# A minibinder against a Bacillota glyoxalase-family protein

The binder covered one face of a target helix, the loops beside it and the edge of some short strands. This surface belonged to a Glyoxalase/Bleomycin resistance protein/Dioxygenase superfamily protein from Bacillota, and the sequence used may represent one domain of it.

Target sequence: MLFQRIDTVFVLVPHLETAKGWYTKVLELPVLFEDVTNNRIVLKLGETPLTLWKTDTTYESNRPPHFNFFSEDIETAHSHLRNKGVTVEAIETYDSMSSFVFYDPFGNKLEVCSF

Starting minibinder, 73 residues: MSVEEEADEVIALIEKMMERDKDPGPDIASEFLRYFAMEGDKRAVLIEVYKRMKEKYGEDNEYVQVVLEAVEQ

This is the structural model for those sequences.
């Protein structure tokens, strides 16, 4: 087997300190470490961390999310984000899966699923 | 980073949000500014952003009003 795991997922952000504050306080993802020299902050998320990567490249508004979060309690996740002032879309259910879209403070489209 | 340089960055970010007009732009800018202001004393930066954006886009622009609200907090 050539590869053993996906090591991280990247979220591109234009302002690293603001992103750190939001992702740690709103999504409650603890910082594992900061590599500011390489414009990255690594956040704890289960077995695959989420890495904030500072870039001058702008996100594209019509791109679907390239990963999603899994939540065991999607209703609580939705209410938490809404109560924190996050822009959230309604929960939608298809067959045995529920999901909703939300946005970070830079307009990155993110998704939560539950099944 | 100077006030002027930081204002440049903030304005560029807000202008990218303005380009996305169809998705939740003003609400996203408001949330960004709320967390930006929590990083420290950003009042001088926010005043500079407001001044420049008001001159460029006019007082009635939705994003100019969002910045004004952040200044007034």
């Amino acid at each position: 087997m050539l590869f053993q795991r996906i090591d991280t997922v990247f979220v591109l952000v234009p302002h690293l300190e603001t992103a750190k504050g939001w992702y740690t306080k709103v999504l409650e993802l603890p910082v594992l470490f900061e590599d500011v020299t390489n414009n990255r902050i690594v956040l704890k998320l289960g077995e695959t961390p989420l890495t904030l990567w500072k870039t001058d490249t702008t996100y594209e508004s019509n791109r679907p999310p390239h990963f999603n979060f899994f939540s065991e309690d999607i209703e609580t996740a939705h209410s938490h984000l809404r109560n924190k002032g996050v822009t959230v879309e309604a929960i939608e259910t298809y067959d045995s899966m529920s999901s909703f879209v939300f946005y970070d403070p830079f307009g990155n489209k993110l998704e939560v699923c539950s099944f | 980073m100077s006030v002027e340089e930081e204002a440049d960055e903030v304005i560029a970010l807000i202008e990218k949000m303005m380009e996305r007009d169809k998705d939740p732009g003003p609400d996203i800018a408001s949330e960004f500014l709320r967390y930006f202001a929590m990083e420290g004393d950003k009042r001088a930066v926010l005043i500079e952003v407001y001044k420049r954006m008001k001159e460029k886009y006019g007082e009635d622009n939705e994003y100019v009003q969002v910045v004004l609200e952040a200044v007034e907090q």

Structures and binding outcomes alike were computed from models of the complex, not measured.

The binder's second helix made most of the starting contacts, and its first helix supplied the rest. A script chose the replacements and applied them to the parent sequence, meaning the best design so far.

## The second helix and its surroundings

Variant 1 combined K16L, F32V and F36W. Binder K16 had grazed target T58, F32 had rested on target T18, P105 and F106, and F36 had met target H15. The variant probably bound less strongly, according to the prediction, and was dropped.

The binder shifted: L16 lay near target P14 and F106, V32 kept the old partners, and W36 moved to target E17 and T18. New contacts formed around the target helix, while binder R20 lost target G107 and binder P24 lost target T87. Redistributing bulk may have tilted the binder, but no single replacement could be blamed.

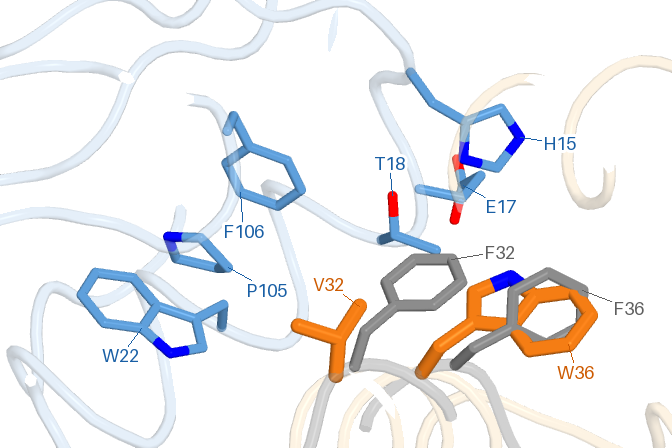
F32V and F36W near target H15, T18 and F106, with the old binder laid onto the new pose, old side chains in gray, new ones in orange and target residues in blue. In every panel, a dashed line is a polar contact in that particular model; a bond that most other predictions lack is treated as absent in the text.

Variant 2 carried P24I in the second helix, where proline had touched target T87. The predicted verdict was beneficial, and I24 entered the parent sequence.

Isoleucine kept target T87 and also reached Y103, so its larger nonpolar surface plausibly covered more of this patch. Elsewhere, binder E31 gained target P105, and binder R20 moved its hydrogen bond from the backbone of target G107 to that of Y59.

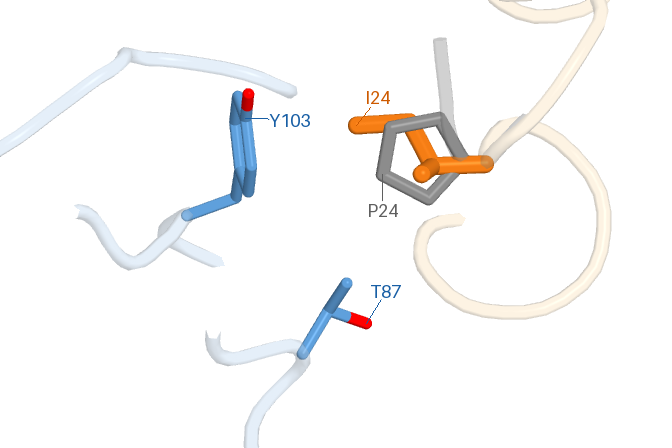
P24I beside target T87 and Y103.

Variant 3 made the replacement I28A, at an isoleucine that had sat against target Y103, P105 and F106. Computed binding was greatly weakened relative to the parent sequence, which kept I28. Alanine only brushed target P105, and its lone methyl group probably left a gap in the hydrophobic middle of the interface.

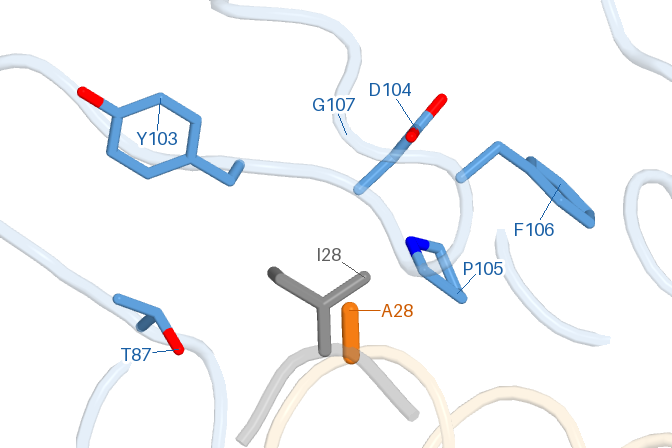
I28A facing target Y103, P105 and F106.

Variant 4 introduced F32L, where the ring had contacted target H15, T18, P105 and F106. This variant was predicted to bind far less strongly and was set aside. Leucine held target P105 and F106 but lost H15 and T18, and binder I28 and E31 each lost a contact as well. Hydrophobicity alone seemed insufficient, with the broad ring better suited to bridging the target's helix and the neighboring loop.

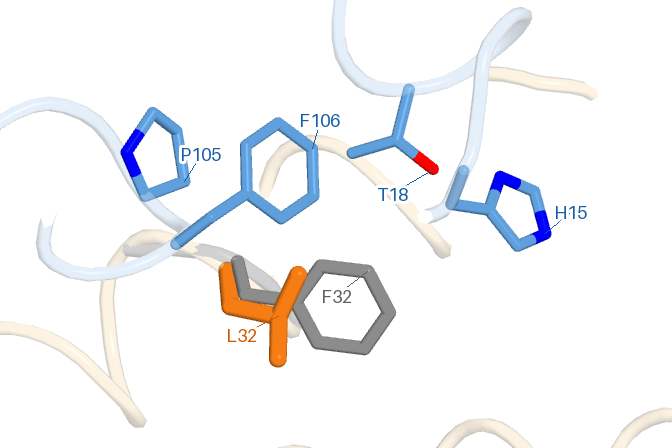
F32L among target H15, T18, P105 and F106.

## Target W22 and the flanking loops

Variant 5 combined D21M, E31Q and Y35F. Binder D21 had hydrogen-bonded to target S61, E31 had bonded to target W22 while touching it and P105, and Y35 had covered target W22, K25 and V26. The computed verdict was beneficial, and all three replacements were carried forward.

M21, on the first helix, settled against target G107. Q31 kept the bond to target W22 and added one to the backbone of K84, while F35 also reached target G21. An amide can donate a hydrogen bond to a backbone carbonyl, which a charged carboxylate cannot. That may have helped, although the gain belonged to the set as a whole.

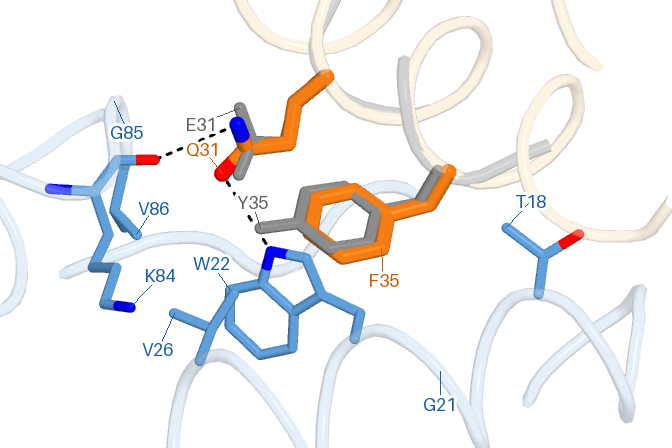
E31Q and Y35F near target G21, W22, V26 and K84.

Variant 6 carried M21D, F35N and F36N. Binder M21 had touched target G107, F35 had spanned target G21, W22, K25 and V26, and F36 had leaned on target H15. Predicted binding was greatly weakened, and the parent sequence stood. The binder could not be placed reliably, so its new contacts were unknown. Exchanging three nonpolar side chains for small polar ones probably removed too much buried surface.

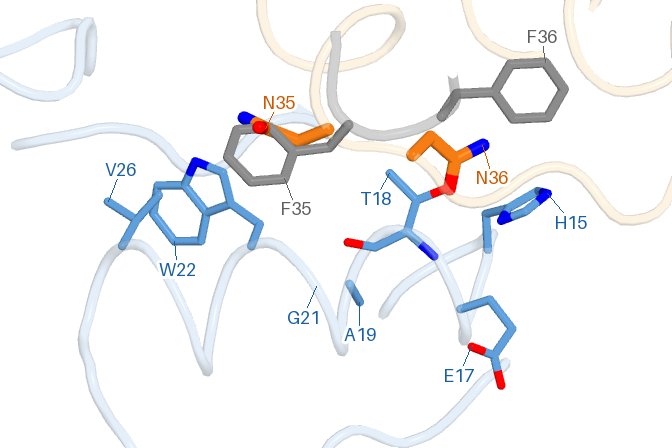
F35N and F36N near target H15, G21 and W22, with the variant laid onto the earlier design's pose.

Variant 7 joined I28N, F36T and M38D. Binder I28 had contacted target T87, Y103 and P105, F36 had met target H15, and M38 had skimmed target K25. The variant was expected to bind far less strongly and was discarded. Again no dependable arrangement emerged. A polar residue in place of I28 was a plausible cause, given I28A, but its effect was not isolated.

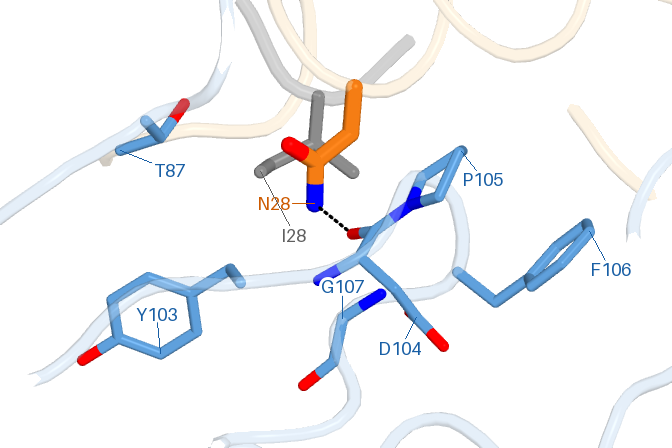
I28N with target T87, Y103 and P105.

Variant 8 made the single replacement Q31L. Glutamine had lain against target W22 and hydrogen-bonded to both that residue and the backbone of target K84. The modelled verdict was strongly detrimental, so Q31 stayed. The binder's placement was too uncertain to give contacts. Leucine has similar bulk but no polar tip, which suggested that hydrogen bonding mattered here.

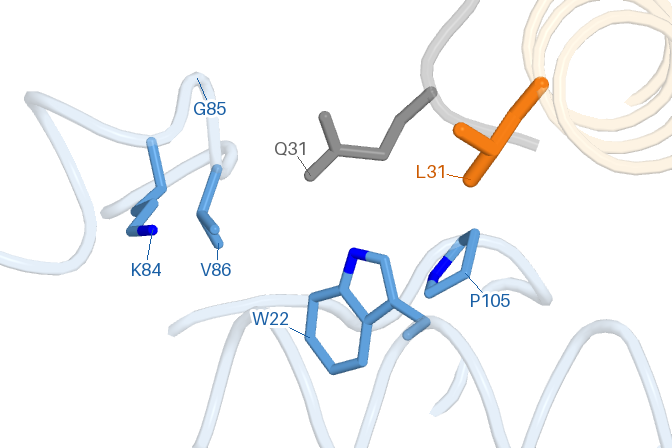
Q31L with target W22, K84 and P105.

Variant 9 combined L13Y, I28V and F35I. Binder L13 had touched target P14, I28 had met target T87, Y103 and P105, and F35 had covered target G21, W22, K25 and V26. Computed binding fell far below that of the parent sequence, which was retained.

Y13 bonded to the backbone of target P105 and touched F106, V28 kept the same partners, and I35 reached only target W22 and P105. Other binder residues gained contacts at target T87 and Y103 but lost them at H15, E17 and T18. Together, the replacements seemed to loosen the hold on the target helix.

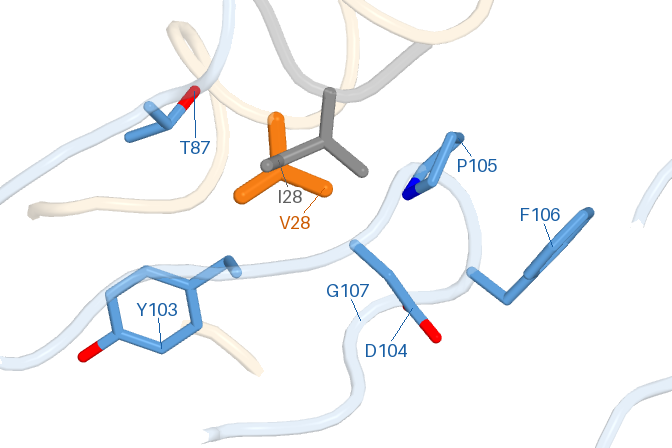
I28V against target T87, Y103 and P105.

Variant 10 introduced L13W in the first helix, where leucine had rested on target P14. In the model it probably bound less strongly, and it was not kept. Tryptophan retained target P14 and added F106, so the contacts did not explain the decline. The large ring may have fitted awkwardly.

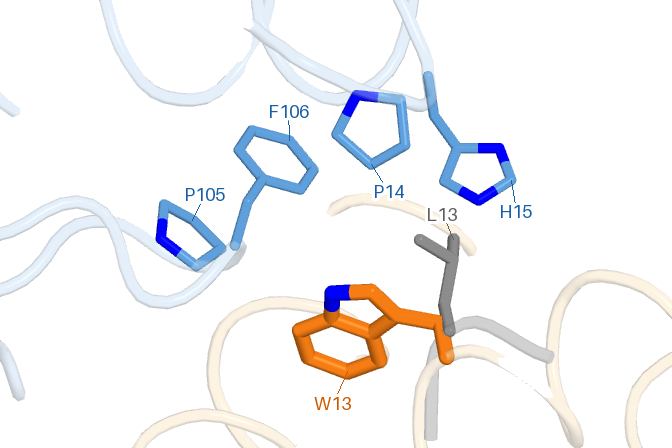
L13W near target P14 and F106.

Variant 11 carried R20E, Q31E and F35H. Binder R20 had lightly touched target T58 through S61, Q31 had bonded to target W22 and K84, and F35 had occupied the patch from target G21 to V26. The predicted verdict was strongly detrimental, and none of the replacements was adopted.

E20 grazed target S61 and R63. E31 still bonded to target W22 and touched V86 and P105, but lost the K84 backbone bond, while H35 retained only target W22. The missing donor and the smaller, more polar ring could both have contributed.

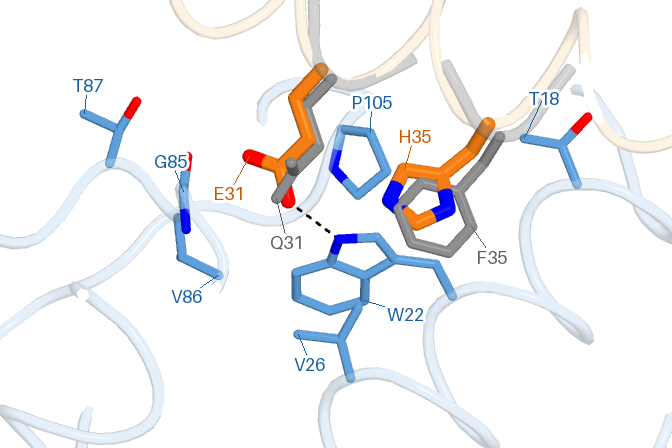
Q31E and F35H around target W22, V86 and P105.

Variant 12 made F35V alone, replacing the ring that lay across target G21, W22, K25 and V26. Modelled binding was greatly weakened relative to the parent sequence, so F35 remained. Valine touched target T18 and W22 but missed G21, K25 and V26. A glycine leaves a shallow opening on a helix surface, which a flat ring probably covered better than a short, branched side chain.

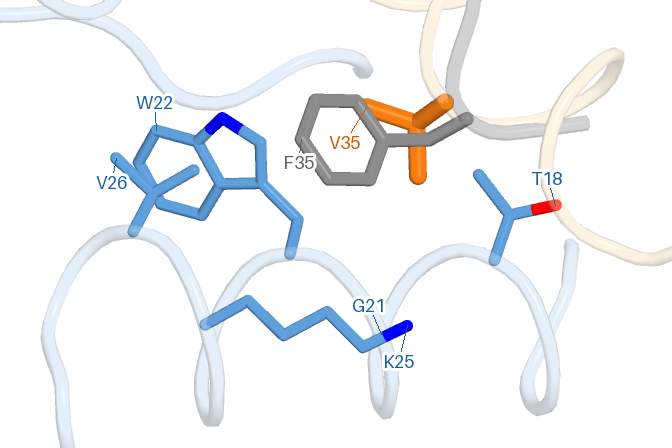
F35V opposite target G21, W22, K25 and V26.

## The first helix and the interface rim

Variant 13 carried L13I, at the leucine that contacted target P14. It was predicted to bind more strongly and became the parent sequence. Isoleucine touched both target P14 and H15. Since the two side chains are isomers, the gain likely came from shape, with branching nearer the backbone suiting this loop.

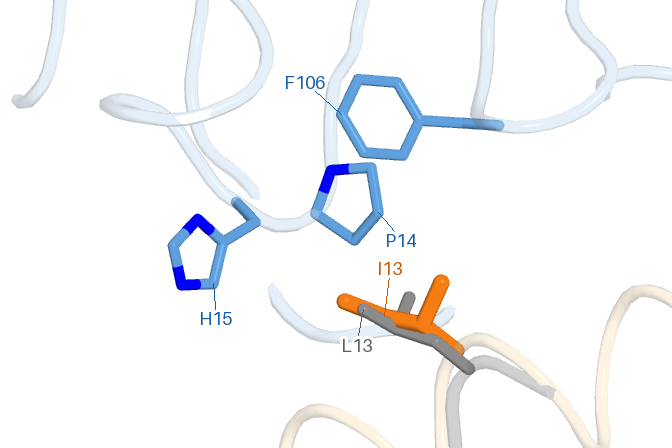
L13I beside target P14 and H15.

Variant 14 introduced R20H, where arginine had hydrogen-bonded to the backbone of target Y59. The computed verdict was inconsequential, and R20 was kept. H20 bonded to target S61 through its own backbone, and the arginine's bond appeared to be dispensable.

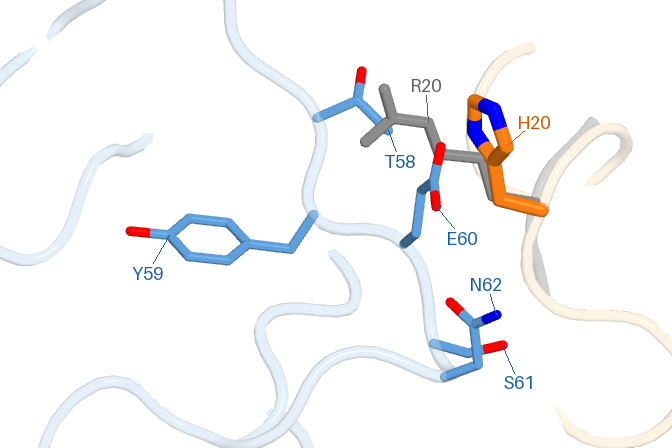
R20H along target T58 through N62.

Variant 15 made M17W, at a methionine resting on target F106. Predicted binding was greatly weakened relative to the parent sequence, which kept M17. Tryptophan still touched target F106 and even hydrogen-bonded to its backbone. The contacts did not account for the loss, although a rigid indole may have crowded a space that suited flexible methionine.

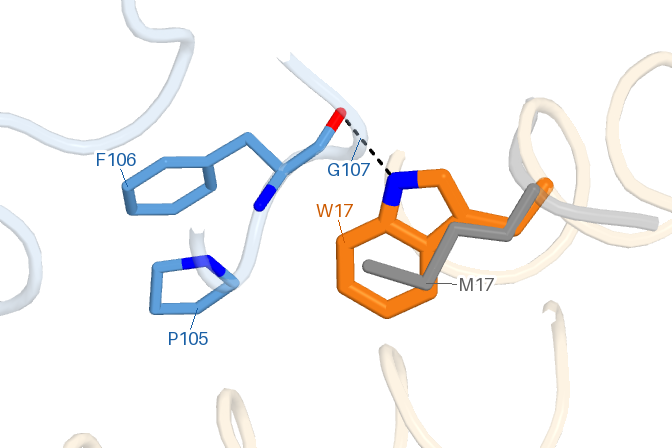
M17W next to target P105, F106 and G107.

Variant 16 carried E9F, where glutamate had only just reached target H15. The variant was expected to bind far less strongly and was dropped. F9 lay against target H15, but binder I13 and F36 both lost that residue. The new contact seemed to come at the expense of more useful ones.

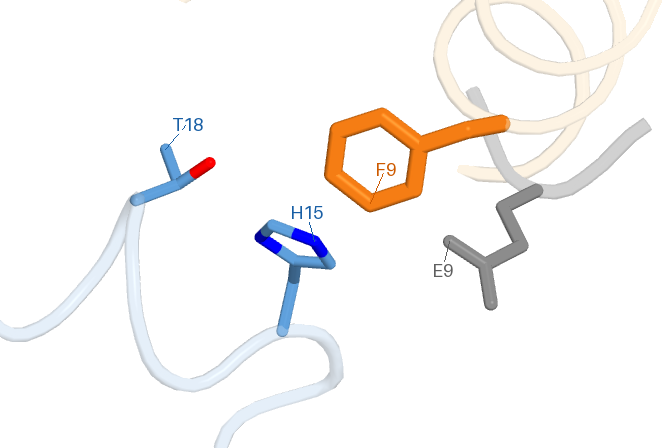
E9F near target H15 and T18.

Variant 17 introduced I13M, at the isoleucine touching target P14 and H15. The modelled verdict was detrimental, and I13 stayed. Methionine had the same partners, leaving the difference unexplained by contacts. Its more flexible chain may have cost more to hold in place.

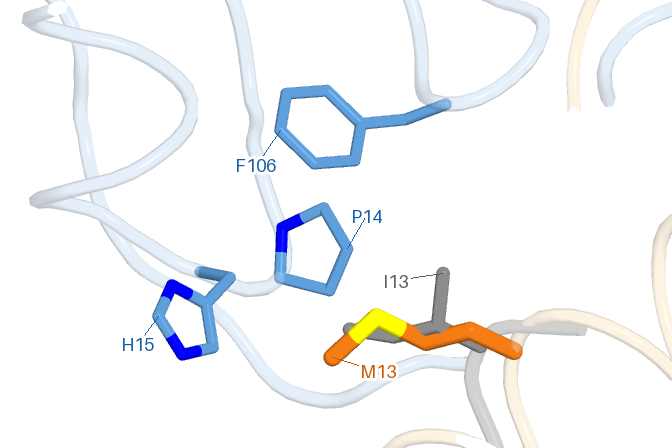
I13M beside target P14 and H15.

Variant 18 made R20Y, again replacing the arginine bonded to the backbone of target Y59. Computed binding was essentially unchanged, and the parent sequence was retained. Tyrosine merely brushed target T58. As with histidine, the result suggested that this side chain contributed little.

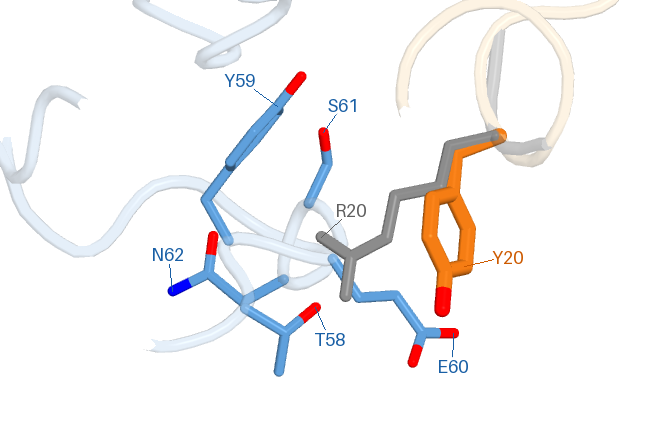
R20Y along target T58 through N62.

Variant 19 carried Q31V in the second helix. In this parent sequence, glutamine had touched target W22 and bonded to the backbone of target K84. The variant was predicted to bind less strongly and was not adopted. Valine contacted target P105 instead, and binder R34 also lost its bond to the target K84 backbone. Like Q31L, this pointed to a need for a polar group able to reach that backbone.

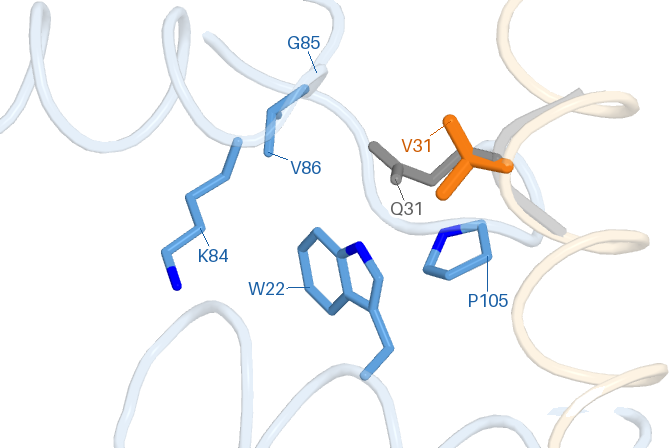
Q31V with target W22, K84 and P105.

## The whole interface

The best design came from variant 13 and carried L13I, D21M, P24I, E31Q and Y35F. Its predicted binding was far better than that of the start, and its interface was modelled with confidence.

Final sequence: MSVEEEADEVIAIIEKMMERMKDIGPDIASQFLRFFAMEGDKRAVLIEVYKRMKEKYGEDNEYVQVVLEAVEQ

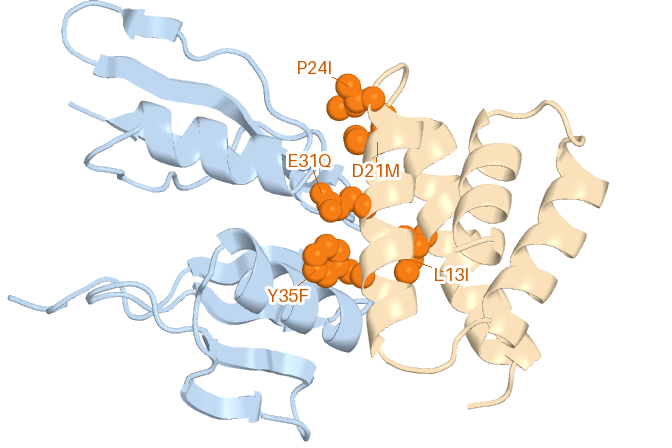
The whole final complex, with the target in pale blue, the binder in pale orange and side chains that differ from the start as orange spheres.

The predictions favored a hydrophobic stripe along the binder's second helix: I24 on target T87 and Y103, I28 on target Y103 and P105, F32 between target T18 and F106, and F35 across target G21, W22, K25 and V26. Beside it they favored glutamine at binder position 31, bonding to the target K84 backbone. Binder F36 on target H15 and M21 on target G107 were never changed alone, and binder E39, bonded to target T18, was never varied, so their individual worth remained open.

On the first helix, the models preferred compact isoleucine at position 13 and methionine over tryptophan at 17, while position 20 accepted arginine, histidine or tyrosine. They disfavored smaller side chains at 28, 32 or 35, nonpolar ones at 31, and bulky aromatics at 9, 13 or 17, even when those rings made new contacts.